A nanobody against a bacterial ABM domain

The target is a bacterial protein containing an ABM domain, and the binder is a nanobody.

Target sequence: MEHKVFVYVWEFIVKRAKQKDFEKAYGPQGEWVKLFSQGKGYLGTELHQDQVNPRRYITIDYWRSRQDRDTFRSTFAHEFQRLDALCESFTVQEKFLGDFDCFTNRLPSCQ

Starting nanobody: DVQLQASGGGSVQAGGSLRLSCVASQNVFANNAAGWYRQVPGSQRERVALIDGEETYYAGSVEGRFTISRDNAKNSIYLQMNNLKPEDSAVYYCRAAAEIVYWGQGTQVTVSS

Here is the predicted structure of the unmutated complex.
């Protein structure tokens, strides 16, 4: 049995005035997680705040497979675009750091 | 139904300049965040510039070289790209963050060394 999950990683530099809004939307109980949770194969999201630059964040999104993530994007395209539009003003910079096959001895749980 | 039409791409030598234009079929830029993204094959679209009210924001890789602007009377945004580098070669997309995200079809920028 394969312990391989599909992972997407984003980096954000958040506007000082929007930090609370960003954390609310991107955090573990936020609107992005609520939307992703409707997708088959969604496993979880982590929001990491940089200890040196507290306005810098990394998100890590876990999916059972690339195919499940791609199917989610097509199936929920309108809802994705609505939330993406709402969040556009939160950030100074956004950078896709990559997608990865994550080989792990544990799977993220849906908490 | 909102349509965004991007234009102004082309081929240029390194150090050159280009000006991209994006016109909207409706007044979508006036009260919404708007921006320019770029994409090379095999990668995700990345935001290079954002205009949000009176504020402008840039990716670090283009800061000081690119300038976003808006003309609400023409339902348009622009990207002035100066001192272009080969790594700026990409398809450039305009975007409006209104009730949903609207994208333009893209315009190719190719910078040769």

The site combines a helical face, including target His78, Gln81, Arg82, Asp84, Ala85, Glu88 and Ser89, with a strand running from Val92 to Phe96 and the loop residues Lys15 and Thr91. Numbering is sequential along each chain and follows no antibody scheme. Every structure and binding effect described here is computed, not measured.

The first mutant is V101L. In the binder's CDR3, Val101 rests against target Gln81, Asp84 and Ala85 and makes a main-chain hydrogen bond with Gln81. Predicted binding is diminished, so the starting design remains the running best. Leucine touches the same residues, but the hydrogen bond disappears, as does the contact of binder Ile100 with Gln81. The longer side chain may push the loop off the helix.

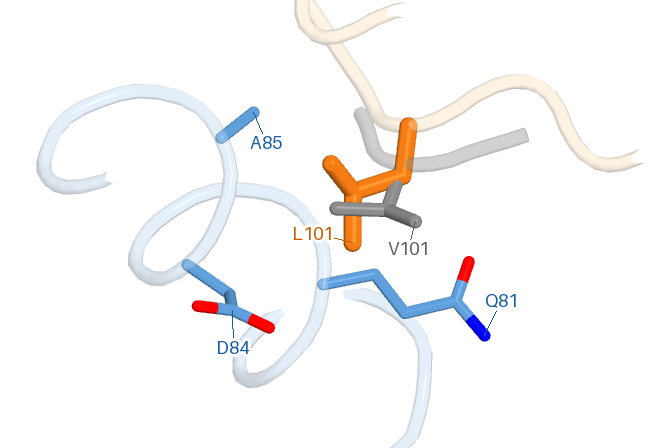
V101L beside target Gln81, Asp84 and Ala85, with the old side chain gray, the new one orange and target residues blue. Each close-up shows one of several predicted models, with close polar atoms joined by dashes; the text follows the consensus of the predictions, so the two can differ.

D52E/R95N alters two charged binder residues. Asp52 in CDR2 forms a salt bridge with target Lys15 and a hydrogen bond to Ser89, while Arg95 in CDR3 pairs with target Asp84 and Glu88. Versus the running best, the mutant is predicted to bind far worse. It has no reliable docking position, and this pair alone cannot tell us which replacement is responsible.

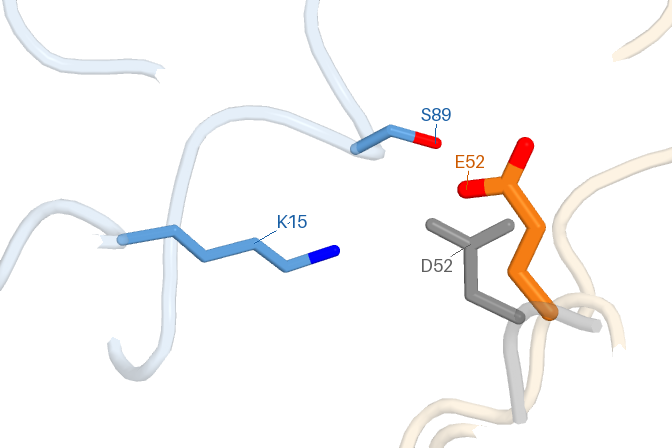
D52E overlaid on the earlier pose, with target Lys15 and Ser89.

L50R replaces a CDR2 leucine that lies against target Glu88. It makes predicted binding much weaker, leaving the complex ill defined. Arginine beside glutamate sounds attractive, but binder Tyr37, Arg47 and Arg95 already engage Glu88, so another long cation probably crowds the site.

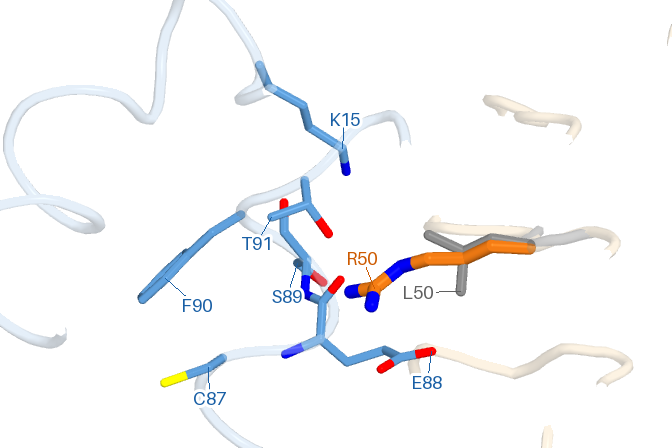
L50R overlaid on the earlier pose, near target Lys15, Glu88 and Ser89.

R95N by itself changes the binder's partner for target Asp84 and Glu88. It probably impairs binding severely, and no convincing complex emerges. Short, neutral asparagine cannot form salt bridges, which would be enough to explain the earlier double mutant.

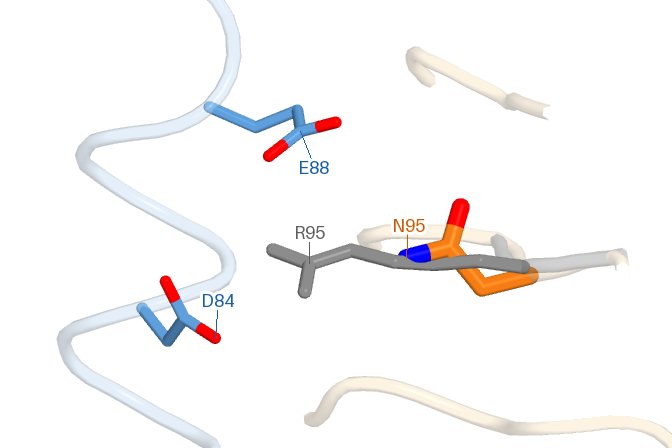
R95N overlaid on the earlier pose, with target Asp84 and Glu88.

Next comes A33P, at a CDR1 alanine that only grazes target Glu88 and Ser89. Predicted binding is enhanced, and this becomes the running best. Proline sits against Glu88, so its ring plausibly fills a small gap and may also stiffen the loop.

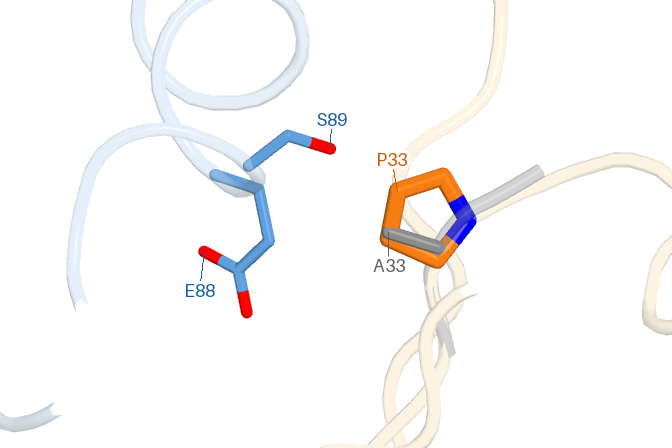
A33P beside target Glu88 and Ser89.

D52Y puts an aromatic ring in place of the aspartate that holds target Lys15 and Ser89. Versus the running best, it binds far worse in the prediction, with no settled orientation. Lost charge and added bulk could both contribute.

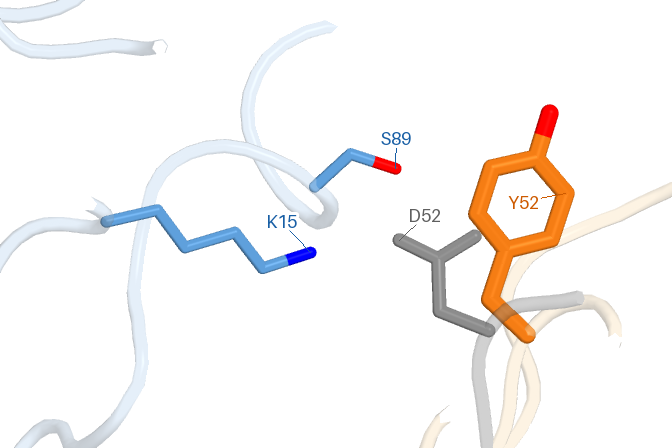
D52Y overlaid on the earlier pose, with target Lys15 and Ser89.

D52T offers the same two target residues a small side chain with a hydroxyl. It makes computed binding much weaker, and the nanobody again cannot be placed reliably. Threonine is close to aspartate in size, which points toward the missing charge.

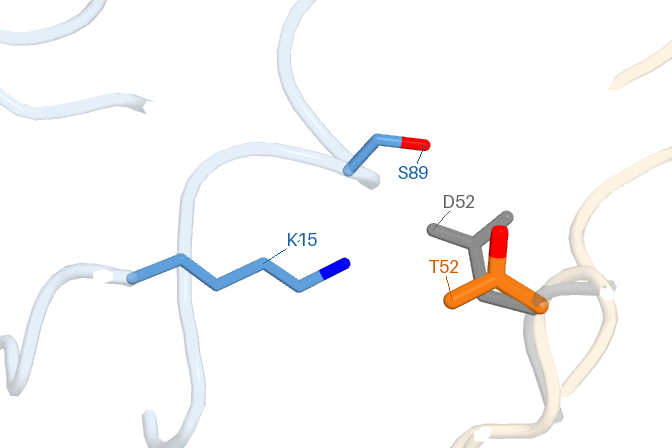
D52T overlaid on the earlier pose, with target Lys15 and Ser89.

P33Y/D52E enlarges both the proline against target Glu88 and the aspartate between target Lys15 and Ser89. The pair probably impairs binding badly, and the docking is uncertain. Tyrosine may be too big for the space that proline fills, though the two replacements are not separated here.

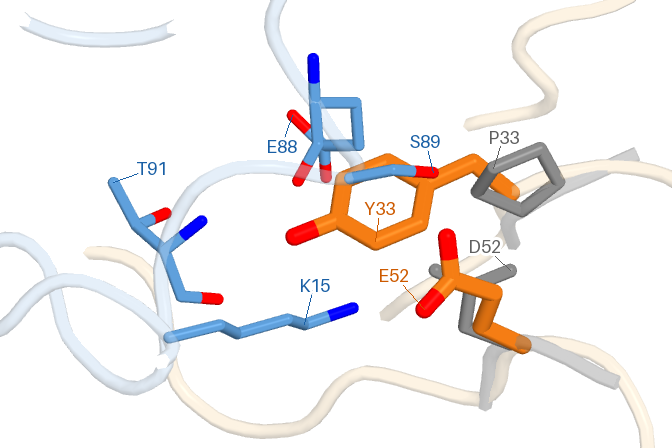
P33Y/D52E overlaid on the earlier pose, with target Lys15, Glu88, Ser89 and Thr91.

V101T returns to the valine lying on target Gln81, Asp84 and Ala85. Predicted binding is greatly diminished. Threonine hydrogen-bonds to the Gln81 backbone, but valine's packing and its bond between the two main chains are gone. Elsewhere, binder Arg95 gains packing on Glu88, while Asp52 loses its bond to Ser89. Since threonine and valine have similar shapes, polarity is the likelier problem.

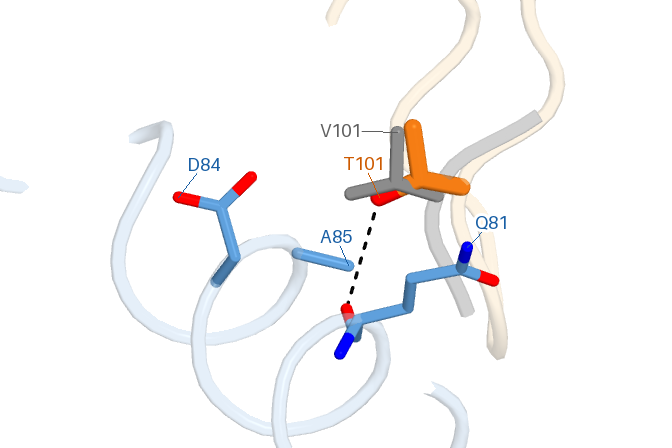
V101T beside target Gln81, Asp84 and Ala85.

D52N swaps the carboxylate facing target Lys15 and Ser89 for an amide. Versus the running best, it is predicted to bind far worse, and yields no trustworthy complex. Asparagine keeps aspartate's shape and can still hydrogen-bond, so this is the clearest hint that the salt bridge matters.

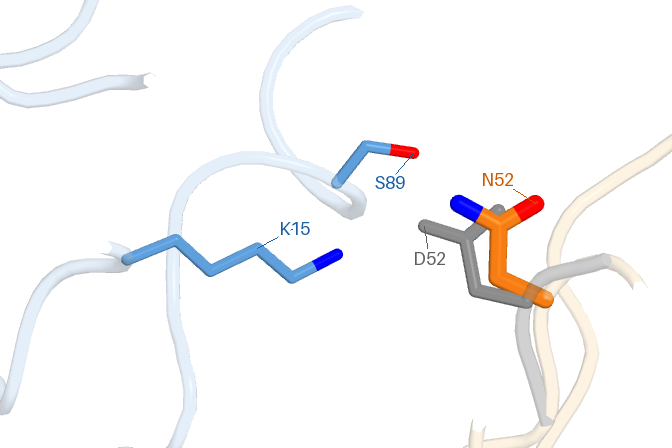
D52N overlaid on the earlier pose, with target Lys15 and Ser89.

R95P replaces the arginine bridging target Asp84 and Glu88. It makes predicted binding much weaker, with the binding mode unresolved. Proline offers these acids no charge and may also distort the base of CDR3.

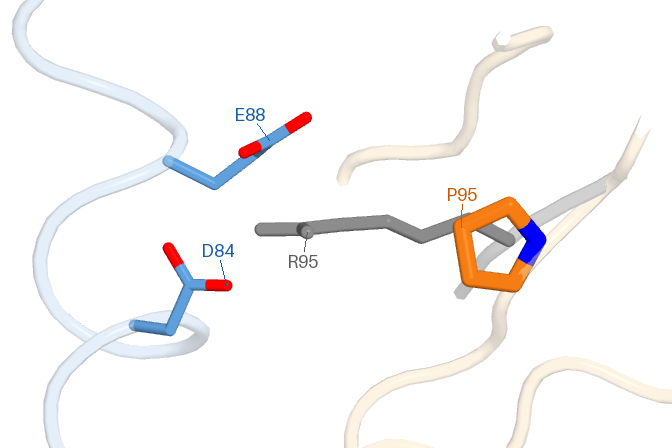
R95P overlaid on the earlier pose, with target Asp84 and Glu88.

A30S changes a CDR1 alanine that has no persistent contact with the target. It probably makes little difference to binding and is not kept. Serine stays out of the interface too, so its hydroxyl has no target partner.

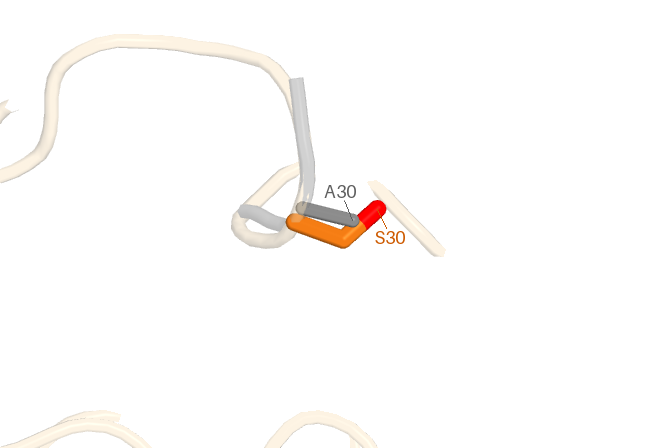
A30S, with no target residue near enough to be drawn.

D52E/E99D lengthens the binder acid at target Lys15 and Ser89 and shortens a CDR3 acid that brushes target Arg82 and Ala85. Predicted binding is essentially unaffected, and the running best stands. Glu52 keeps the Lys15 salt bridge and touches Ser89 without the hydrogen bond, while Asp99 stays peripheral. Glutamate thus looks tolerable at 52, at least alongside Asp99, which shifts suspicion for P33Y/D52E onto the tyrosine.

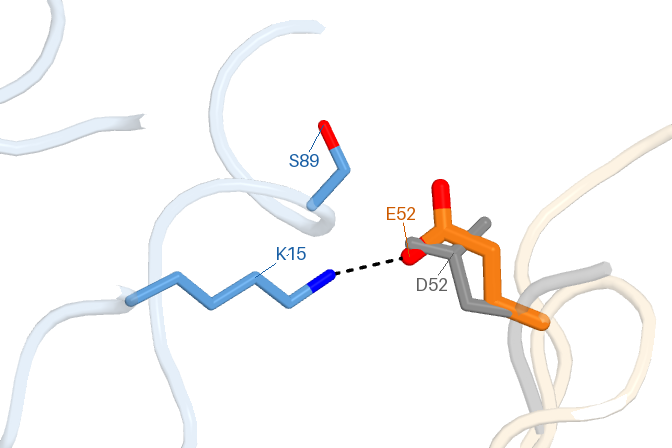
D52E beside target Lys15 and Ser89.

Y57E/Y58T replaces two CDR2 tyrosines. Tyr57 lies on target Lys15 and Val92, and the backbone of Tyr58 hydrogen-bonds to target Gln93. Versus the running best, the mutant is expected to bind far worse, and no clear docking survives. Glutamate might have paired with Lys15 but would cover Val92 poorly, although the effect cannot be assigned to either replacement.

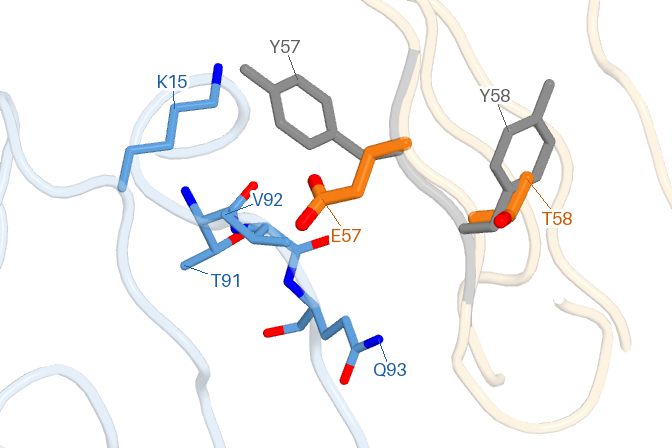
Y57E/Y58T overlaid on the earlier pose, with target Lys15, Val92 and Gln93.

R95K presents a different cation to target Asp84 and Glu88. It makes predicted binding stronger and joins A33P in the running best. Lysine preserves the salt bridges and also packs against Glu88. Its slimmer tip may fit this crowded spot more easily than a guanidinium group.

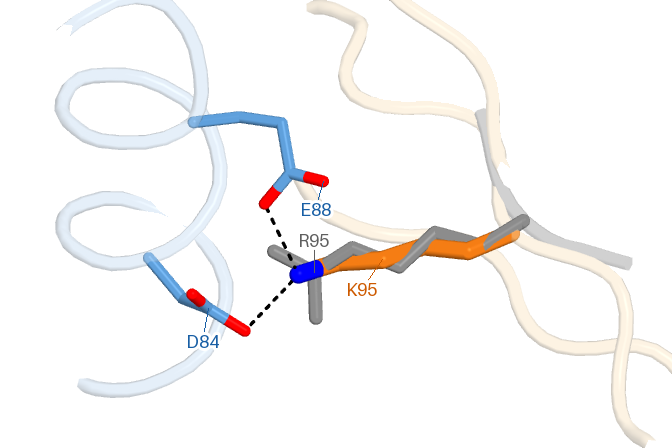
R95K beside target Asp84 and Glu88.

I100P alters the CDR3 isoleucine that covers target His78, Gln81 and Arg82. It probably impairs binding and is dropped. Proline makes no lasting contact, binder Val101 loses its hydrogen bond with Gln81 and its contact with Asp84, and Lys95 no longer packs on Glu88. Binder Glu99 gains a salt bridge to Arg82, apparently too little to offset what looks like a reshaped loop.

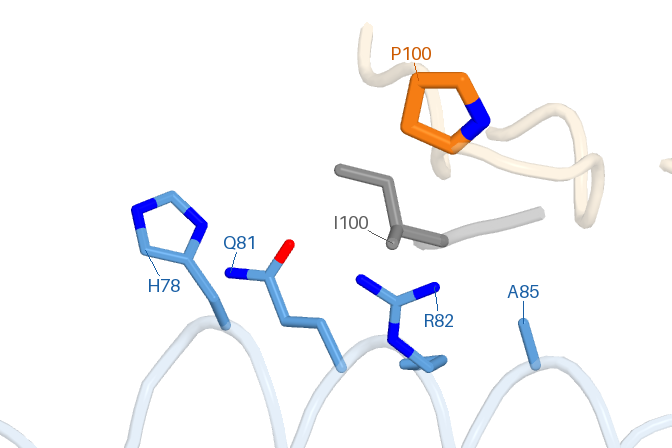
I100P near target His78, Gln81, Arg82 and Ala85.

K95H puts an imidazole where lysine pairs with target Asp84 and Glu88. Predicted binding is sharply diminished, and the complex becomes uncertain. Histidine is shorter and mostly neutral at physiological pH, consistent with a need for both reach and charge.

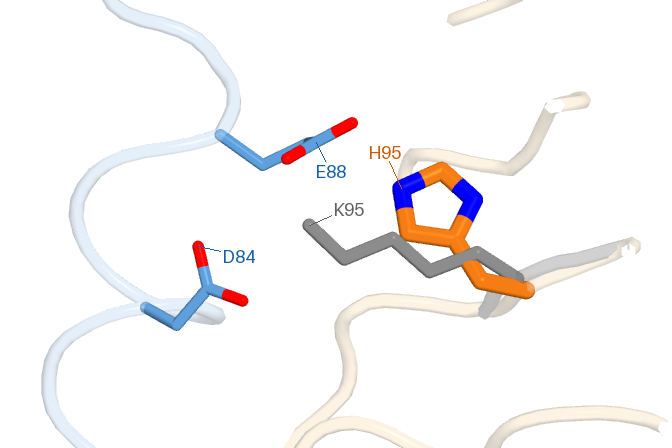
K95H overlaid on the earlier pose, with target Asp84 and Glu88.

I100T/V101A trims two CDR3 residues, the isoleucine on target His78, Gln81 and Arg82 and the valine on target Gln81, Asp84 and Ala85. Versus the running best, it is predicted to bind better, and both replacements are kept. Thr100 touches only Arg82, Ala101 retains its packing and main-chain bond with Gln81, and binder framework Trp103 gains a hydrogen bond to Gln81. Smaller side chains may let this stretch settle against the helix, but neither replacement can be credited alone.

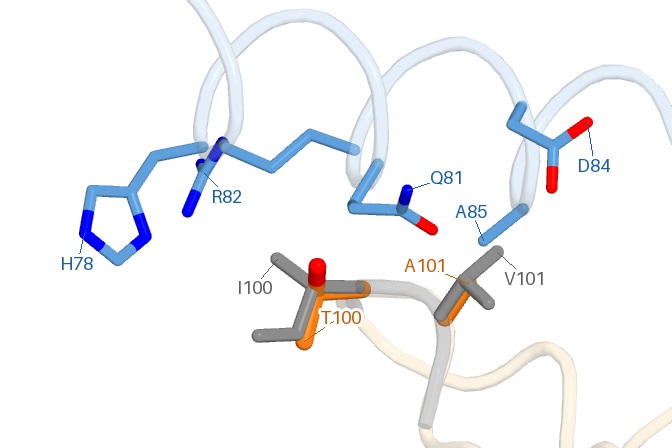
I100T/V101A near target His78, Gln81, Arg82, Asp84 and Ala85.

The best design overall is A33P/R95K/I100T/V101A, which has a confidently modelled interface and is predicted to bind far better than the start.

Final sequence: DVQLQASGGGSVQAGGSLRLSCVASQNVFANNPAGWYRQVPGSQRERVALIDGEETYYAGSVEGRFTISRDNAKNSIYLQMNNLKPEDSAVYYCKAAAETAYWGQGTQVTVSS

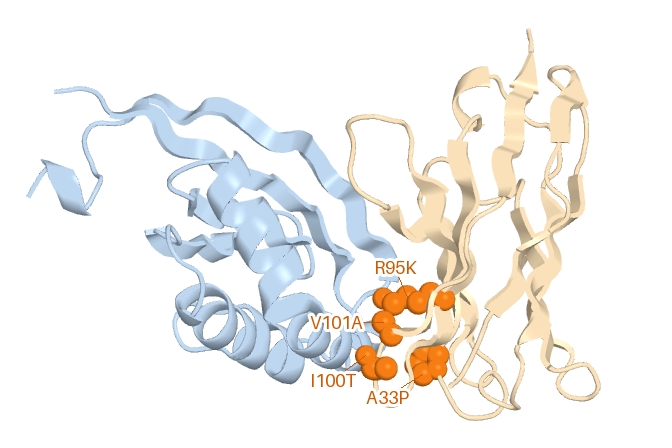
The final complex, with the target pale blue, the binder pale orange and side chains that differ from the start as orange spheres.

The predictions favor a binder organized around target Glu88. A long cation at binder position 95, preferably lysine, pairs with it and Asp84, while Pro33 and Leu50 pack alongside. Target Lys15 calls for an acid at binder position 52. Along the helix, the favored combination is the small Thr100 and Ala101, with the main-chain bond to target Gln81 intact.

The binder's framework contributes too, although it was never varied. Tyr37 and Arg47 engage target Glu88, Arg47 also reaches Thr91, Val92 and Glu94, and Gln44 and Glu46 meet Phe96. The CDR2 tyrosines at 57 and 58, tested only together, are best left against the target strand.

The predictions argue against neutral residues at binder positions 52 and 95, arginine at 50, proline at 100, leucine or threonine at 101, and probably a bulky ring at 33.